# Computed substitutions in a helical minibinder against an AHSA1-like domain from *Cytobacillus solani*

The target is the Activator of Hsp90 ATPase homologue 1/2-like C-terminal domain-containing protein from *Cytobacillus solani*. The site considered here poses a mixed chemical problem. Exposed aromatic and aliphatic side chains offer a greasy surface, but charged residues and unpaired backbone groups surround it. A binder must cover the first without leaving the second unsatisfied.

Both the structures and the outcomes below are computed, the binding effects being predictions scored on model-generated interfaces, and nothing was measured.

Target sequence: MPVIKHQTYIKSKPAKVFHTLTTADGWNAWFTDRTTIAWNKDETGEIRLRWTVNGDKVIEDAGKIVEAISYESFIFQWCPGESQTTVKFNLHPFKEGTIVILEENGYLNSIKESMHVLAVLLAGEKL

Starting binder, 74 residues: EEEEEEEELIEKLRKLLERFKELKKEGDREGMRKLSPAGMRLAFLVHLNNPDNAKVAKELLKEMWIEYREFSRQ

Computed backbone of the complex, before any changes:
Amino acid sequence: MPVIKHQTYIKSKPAKVFHTLTTADGWNAWFTDRTTIAWNKDETGEIRLRWTVNGDKVIEDAGKIVEAISYESFIFQWCPGESQTTVKFNLHPFKEGTIVILEENGYLNSIKESMHVLAVLLAGEKL
Amino acid sequence: EEEEEEEELIEKLRKLLERFKELKKEGDREGMRKLSPAGMRLAFLVHLNNPDNAKVAKELLKEMWIEYREFSRQ
């Protein structure tokens, strides 16, 4: 299993981090203008991300929530450009916050390269 | 190691946006693609770690996202 793990510390508790990733209001607070989430009975779902540009042009992406285990993990798939990505967040309580371990299983080489860039930037922040 | 210092998260995001625009001027599509996730992650971190700057971080990320999507969709 090709696993690339990147670790970062977030000063928010696991419940807050999880809430930000699993609610429309959470996504709208940091990234999107309007997100919708439709949950299935088995803790999977569909997520739609939307941005409004210059008042009338809309950019929209549709994705699939593959797993949501309360305060522990969130996995979704989306295709933000030309490549599909699968993103997994593993949440672990640490001190007053959360260690987030990001895993991305490389289906495409570009996914692995994107994870590498993030790892370099996060390492610089730790320094 | 703890990453509790939040003083420069927003400044890192500003620098990332400037780098993104430079790559766009150079026509470096692969460079822009490689940096897009970094912007999303930094804004996410600011939102959760530095909430007083969350609105600014969201606006910076949106600007990056628009630049990326405009370039990718030419």
């Amino acid at each position: 299993m090709p696993v690339i793990k990147h670790q970062t510390y977030i000063k928010s508790k696991p419940a807050k981090v999880f809430h930000t990733l699993t609610t429309a209001d959470g996504w709208n607070a940091w990234f999107t203008d309007r997100t919708t989430i439709a949950w299935n009975k088995d803790e999977t779902g569909e997520i739609r991300l939307r941005w409004t540009v210059n008042g009338d042009k809309v950019i929209e992406d549709a994705g699939k929530i593959v797993e949501a285990i309360s305060y522990e993990s969130f996995i979704f798939q989306w295709c933000p450009g030309e490549s599909q990505t699968t993103v997994k967040f593993n949440l672990h309580p640490f001190k007053e916050g959360t260690i987030v371990i990001l895993e991305e299983n490389g289906y495409l080489n570009s996914i692995k390269e994107s994870m590498h860039v993030l790892a370099v930037l996060l390492a610089g922040e730790k320094l | 190691e703890e990453e509790e210092e939040e003083e420069e998260l927003i400044e890192k995001l500003r620098k990332l946006l400037e780098r993104f625009k430079e790559l766009k001027k150079e026509g470096d599509r692969e460079g822009m693609r490689k940096l897009s996730p970094a912007g999303m992650r930094l804004a996410f971190l600011v939102h959760l770690n530095n909430p007083d700057n969350a609105k600014v971080a969201k606006e910076l990320l949106k600007e990056m996202w628009i630049e990326y999507r405009e370039f990718s969709r030419q």

In the starting model, binder helices 2 and 3 make most of the interface. Helix 2 lies over target residues Ile10, Leu21 and Trp30, while helix 3 runs past Trp30, Phe31, Trp51 and Trp78 towards the acidic residues Asp33 and Asp61. Each variant was compared with the parent, meaning the best design so far. A substitution was carried forward only if it improved predicted binding; otherwise the parent stayed as it was.

## The Trp30 surface and the Lys11 edge

The first variant carried H47D. In the parent, binder His47 sat on helix 2 and packed against target Ala29 and Trp30. Predicted binding was reduced. Asp47 had no reliably modelled position, so its contacts cannot be read. A likely reason is that a small, negatively charged side chain is a poor partner for the apolar face of Trp30.

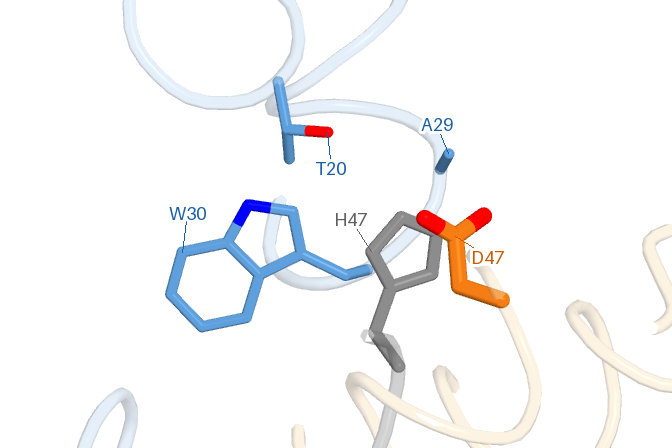
H47D in close-up, with the old side chain in gray, the new one in orange and target residues Thr20, Ala29 and Trp30 in blue. Only one of the repeated predictions is pictured each time, with dashes for its possible hydrogen bonds; the discussion ignores those that don't recur across predictions.

F44Y changed a residue further back on helix 2. Binder Phe44 had been buried among target Ile10, Thr20, Leu21 and Trp30. The substitution was predicted to impair binding, and the placement of Tyr44 was again uncertain. The two side chains differ only by a hydroxyl group, which may be costly to bury in so apolar a pocket.

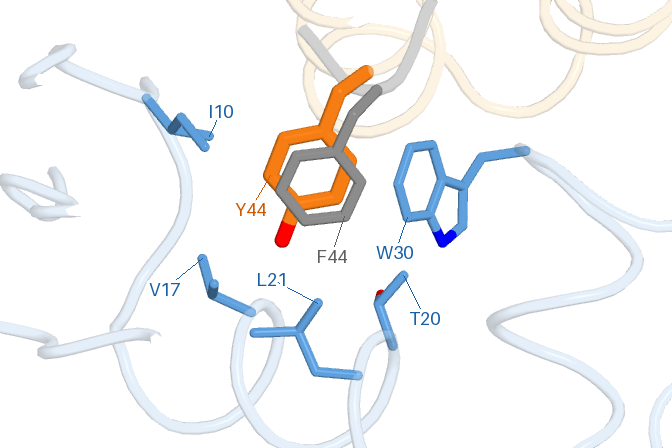
F44Y, shown with target residues Ile10, Val17, Thr20, Leu21 and Trp30.

E6Q lay on helix 1, where binder Glu6 formed a salt bridge with target Lys11. Predicted binding was essentially unchanged. Gln6, which is neutral, held no lasting contact with the target, while binder Phe44 gained packing against Phe89. The lost charge pair therefore seems to have contributed little to the prediction.

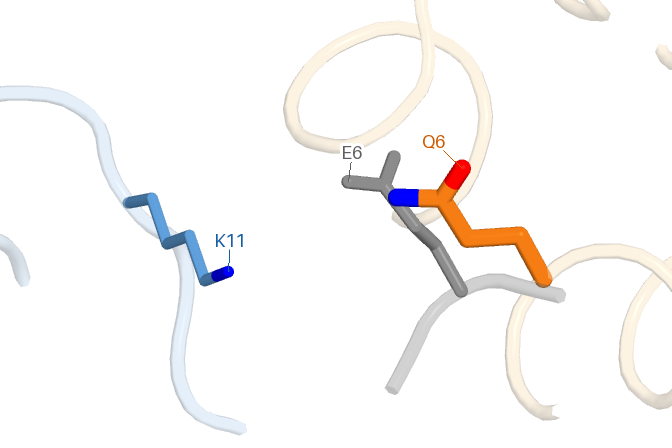
E6Q, shown with target residue Lys11.

In the K58F variant the change was on helix 3. The side chain of binder Lys58 had hydrogen-bonded to the backbone of target Asn28 and Thr32 and packed on Trp30. The substitution was expected to hurt binding severely. Phe58 could not be placed with confidence. Phenylalanine might still stack on a tryptophan, but it cannot replace lysine's hydrogen bonds, which probably explains much of the loss.

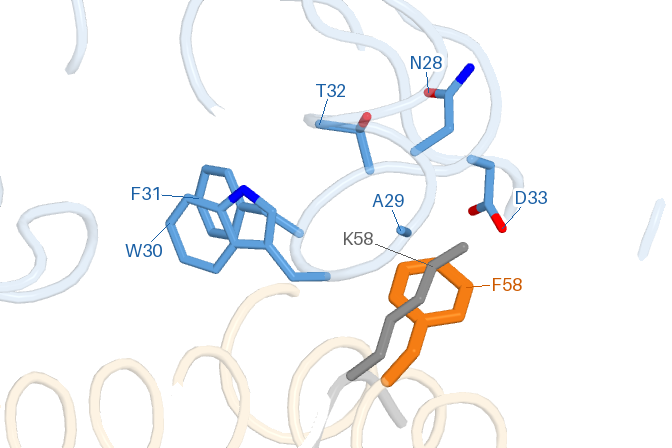
K58F, shown with target residues Asn28, Ala29, Trp30, Phe31, Thr32 and Asp33.

## The pocket at binder position 44

F44L returned to the residue that packed on target Ile10, Thr20, Leu21 and Trp30. Predicted binding was improved, and Leu44 was carried forward into the parent. The new side chain kept Ile10, Leu21 and Trp30 but not Thr20. The whole pose also shifted: binder Arg41 now packed on His6, Lys62 on Trp51 and Tyr68 on Pro80, while a backbone hydrogen bond from Leu48 to Ser12 and the Arg69 salt bridge with Asp61 were lost. A smaller aliphatic side chain may suit the pocket better, though the shift makes it hard to assign the gain to this one contact.

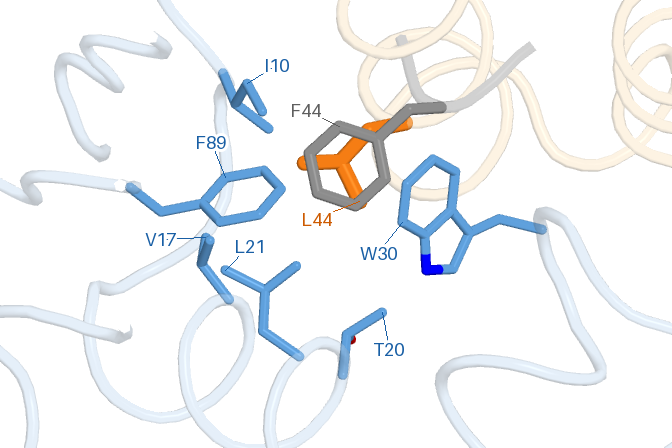
F44L, shown with target residues Ile10, Val17, Thr20, Leu21, Trp30 and Phe89.

L44H changed the same position in the new parent, where Leu44 packed on target Ile10, Leu21 and Trp30. The predicted effect was strongly negative. No dependable position emerged for His44. As with Tyr44, the likely problem is polarity: an imidazole brings hydrogen-bonding groups into surroundings that are largely hydrophobic.

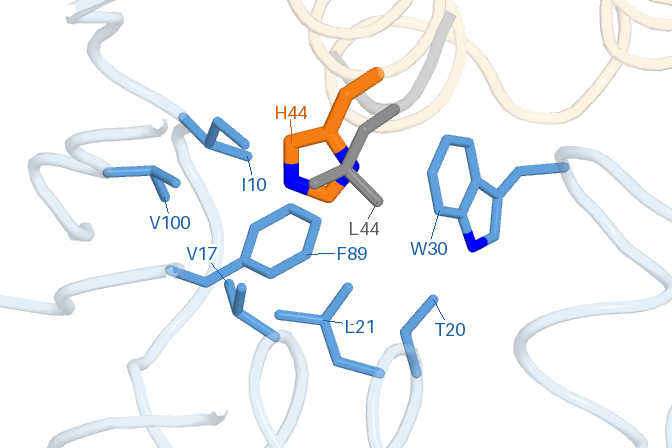
L44H laid onto the earlier design's pose, with target residues Ile10, Val17, Thr20, Leu21, Trp30, Phe89 and Val100.

## The Glu82 loop and the Val53 strand

R29Y altered the start of helix 2, where binder Arg29 formed a salt bridge with target Glu82. Predicted binding was about the same. Tyr29 packed on Gly81, and its side chain hydrogen-bonded to the backbone of Glu82. Elsewhere, binder Arg69 regained its salt bridge with Asp61 and Tyr68 lost its packing on Gly81. One polar contact had apparently stood in for another.

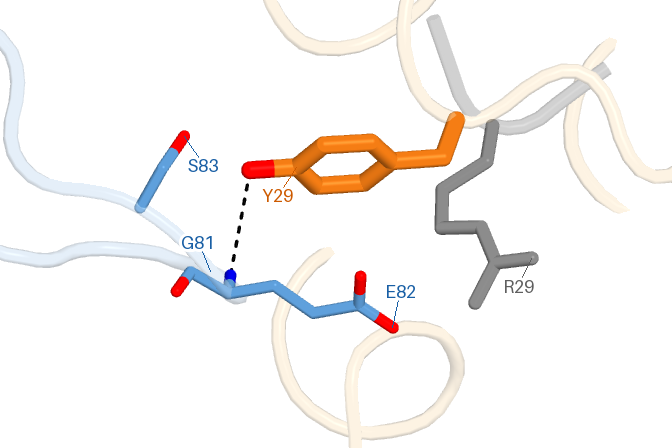
R29Y, shown with target residues Gly81, Glu82 and Ser83.

I66V trimmed a helix 3 residue that packed on target Val53 and Ile59. The substitution left predicted binding unchanged. Val66 touched the same two residues, and binder Pro37 gained packing on Leu102. Both side chains are branched and aliphatic, so the loss of one carbon was probably easy to absorb.

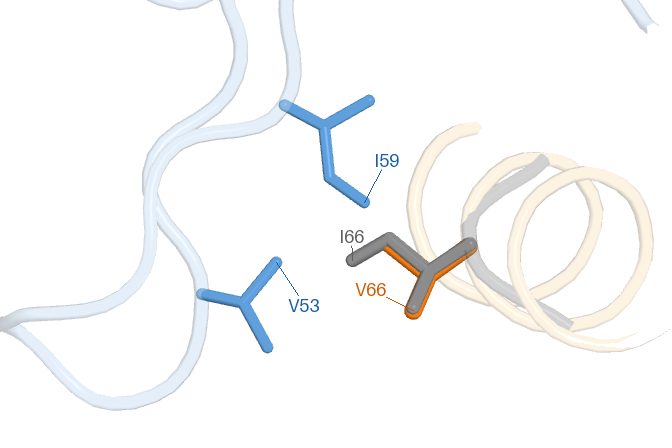
I66V, shown with target residues Val53 and Ile59.

## The Ile10 strand, Val120 and the strand at His6

N49W fell near the end of helix 2. Binder Asn49 packed on target Ile10 and Lys11, and its side chain hydrogen-bonded to the backbone of Lys11. Predicted binding was greatly reduced. Trp49 made only faint contact with Tyr9, Ile10 and Lys11, although binder Pro37 gained packing on Ile4. Trp49 is much bulkier and no longer makes the hydrogen bond, and either change could account for the loss.

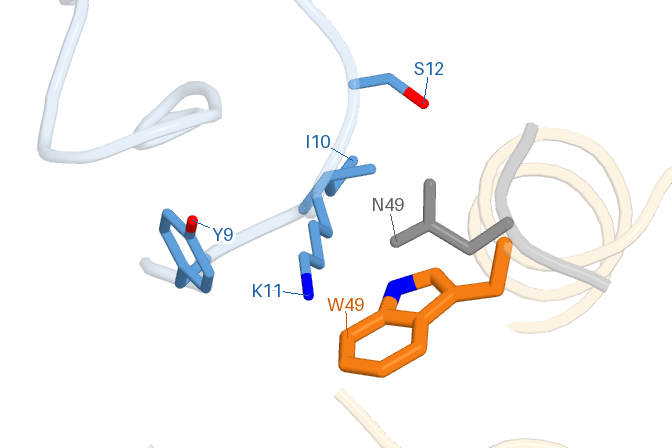
N49W, shown with target residues Tyr9, Ile10, Lys11 and Ser12.

L35F enlarged a helix 2 side chain that packed on target Val120. The variant was expected to bind less well than the parent. Phe35 kept no lasting contact with the target, which suggests that the larger ring was not accommodated where leucine had been.

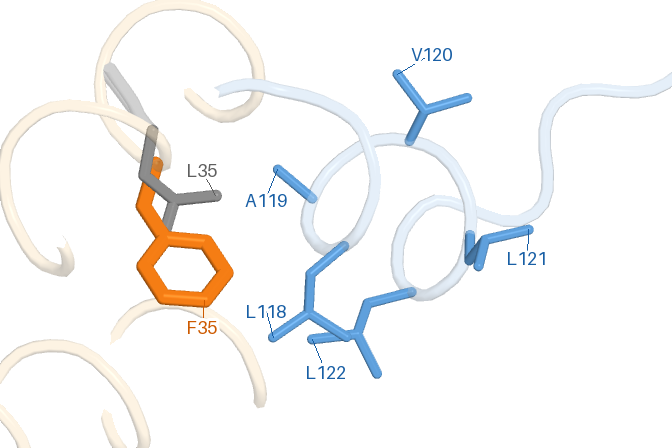
L35F, shown with target residues Leu118, Ala119, Val120, Leu121 and Leu122.

With L45M, a helix 2 leucine that packed on target Ile10 became methionine. This was predicted to impair binding. Met45 brushed only lightly against Thr8, Tyr9 and Ile10. Binder Leu48 regained its backbone hydrogen bond to Ser12, but Leu44 lost its packing on Leu21. Both side chains are hydrophobic, so polarity is not the issue; the longer, unbranched methionine may simply fill the space less well.

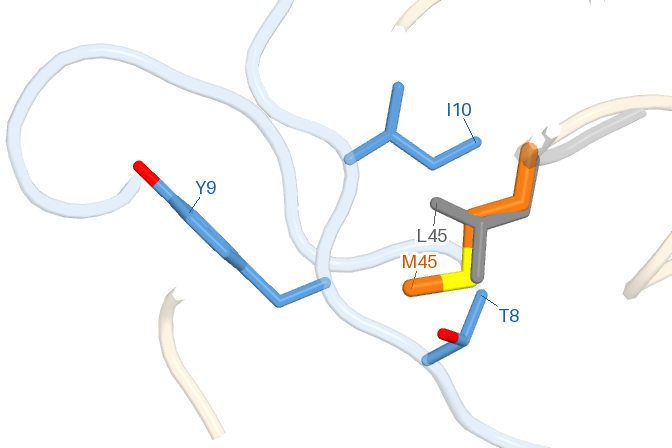
L45M, shown with target residues Thr8, Tyr9 and Ile10.

R41L replaced a charged helix 2 side chain that packed on target His6 and Thr8. The predicted effect was positive, and Leu41 joined Leu44 in the parent. Leu41 packed on His6, Gln7 and Thr8 and also on Val100 and Leu102, while binder Ala38 gained packing on His6. An uncharged aliphatic side chain is a natural match for Val100 and Leu102, and this probably contributed to the gain.

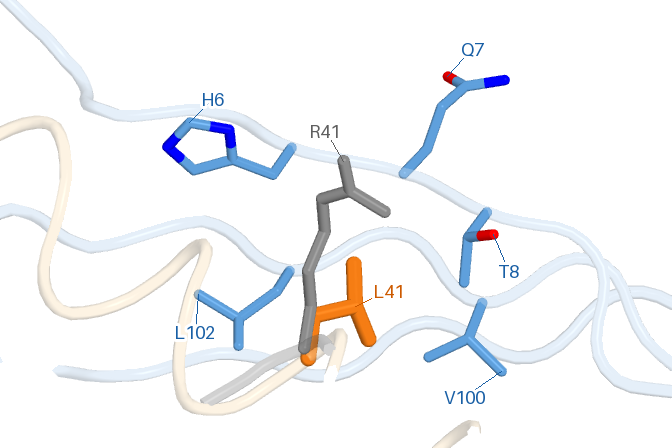
R41L, shown with target residues His6, Gln7, Thr8, Val100 and Leu102.

## The aromatic surfaces of Trp78 and Trp30

W65Y exchanged one aromatic residue for another on helix 3, where binder Trp65 packed on target Phe31, Trp51 and Trp78. No real change in predicted binding followed. Tyr65 covered the same residues along with Pro80 and formed a hydrogen bond with Asp61. The smaller ring and the added polar contact may roughly offset each other.

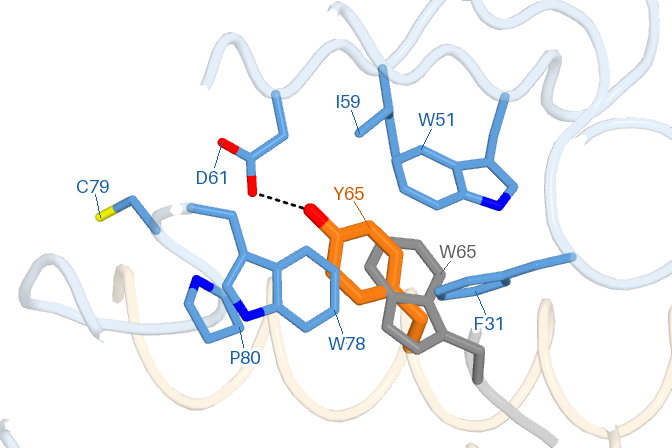
W65Y, shown with target residues Phe31, Trp51, Ile59, Asp61, Trp78, Cys79 and Pro80.

H47W came back to the helix 2 histidine that packed on target Ala29 and Trp30. Predicted binding was reduced. Trp47 still packed on both residues, and binder Lys58 gained packing on Thr32. The listed contacts do not explain the loss; the greater bulk of tryptophan is one possibility.

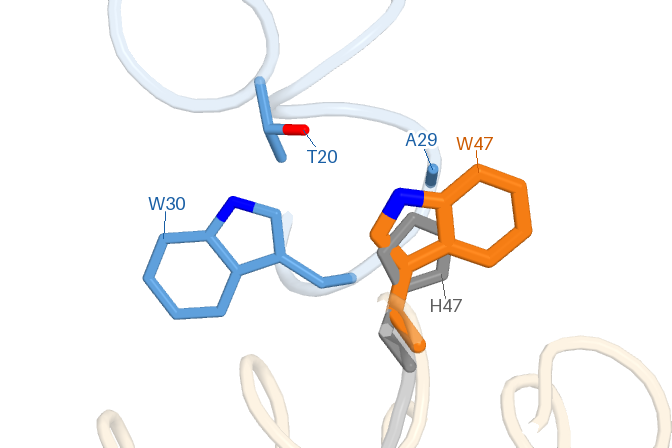
H47W, shown with target residues Thr20, Ala29 and Trp30.

H47V put a small aliphatic side chain in place of the same histidine and its packing on Ala29 and Trp30. It too was expected to hurt binding. Val47 retained Trp30 but not Ala29. Binder Asn49 lost its packing on Ile10 and Lys11 and its hydrogen bond to the Lys11 backbone, while Pro37 gained packing on Glu104. Valine has no aromatic ring to set against Trp30, but the disturbance at Asn49 may matter as much.

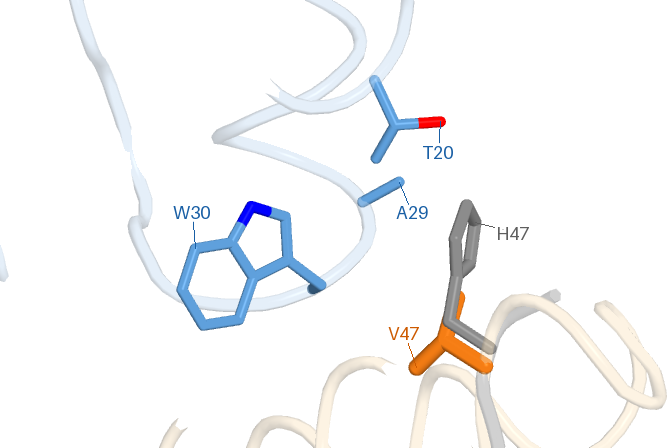
H47V, shown with target residues Thr20, Ala29 and Trp30.

## The strand surface between Ile4 and Glu104

P37Y changed a helix 2 proline that packed on target Ile4 and His6. Predicted binding was improved, and Tyr37 was carried forward. The new side chain packed on Ile4, Trp78, Val87, Leu102 and Glu104 and hydrogen-bonded to Trp78. Nearby, the side chain of binder Arg33 gained a hydrogen bond to the Pro2 backbone and a salt bridge with Glu104, and Met40 gained packing on Leu102. Packing of Tyr68 on Pro80 and of Ser72 on Gly81 was lost. A large aromatic side chain with one polar group plausibly suits this mixed surface, though the neighboring gains may share the credit.

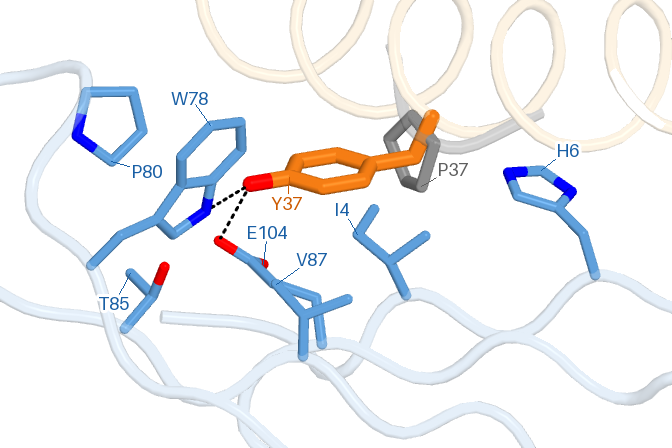
P37Y, shown with target residues Ile4, His6, Trp78, Pro80, Thr85, Val87 and Glu104.

The best design overall was this variant, which combines F44L, R41L and P37Y. Its predicted binding was far better than that of the starting design, and its interface was modelled with confidence.

Final binder: EEEEEEEELIEKLRKLLERFKELKKEGDREGMRKLSYAGMLLALLVHLNNPDNAKVAKELLKEMWIEYREFSRQ

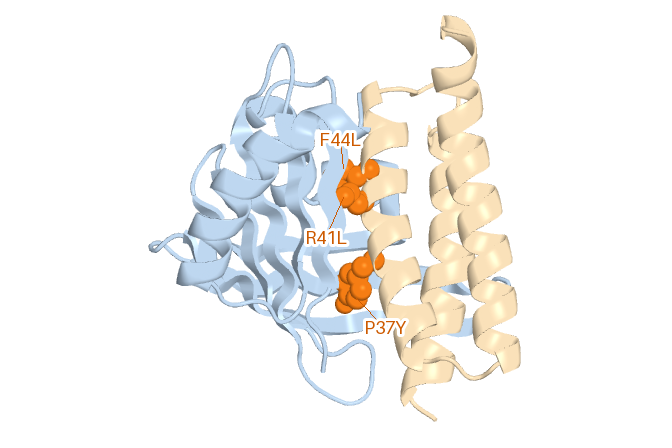
The whole final complex, with the target in pale blue, the binder in pale orange and the side chains that differ from the start as orange spheres.

## What this target wants from a binder

The predictions favor a helix 2 whose central face is hydrophobic and closely fitted. Leucine did best at position 44, against target Ile10, Leu21 and Trp30; phenylalanine was less favorable, and the more polar tyrosine and histidine were worse still than the parents they replaced. Leucine was also preferred to methionine at position 45 and to arginine at position 41, where His6, Val100 and Leu102 lie close by. At position 35, leucine was favored over phenylalanine.

Position 37 gained from tyrosine, which reached Ile4, Trp78 and Leu102, with Arg33 pairing with Glu104 beside it. Position 47 is best left as histidine on present evidence, since aspartate, tryptophan and valine all lowered the prediction; no single property explains all three.

Polar side chains seem most valuable where they meet the target's backbone. Lys58, at Asn28 and Thr32, and Asn49, at Lys11, were both costly to replace with large aromatic residues. On helix 3, position 65 accepted either tryptophan or tyrosine against Phe31, Trp51 and Trp78, and position 66 accepted either isoleucine or valine against Val53 and Ile59.

The edges looked more forgiving. Losing the Glu6 salt bridge with Lys11, or exchanging the Arg29 salt bridge with Glu82 for a tyrosine contact, made little difference. The main things to avoid are polar groups in the pocket at position 44, bulk at position 49, and the loss of side chains that hydrogen-bond to the target's backbone.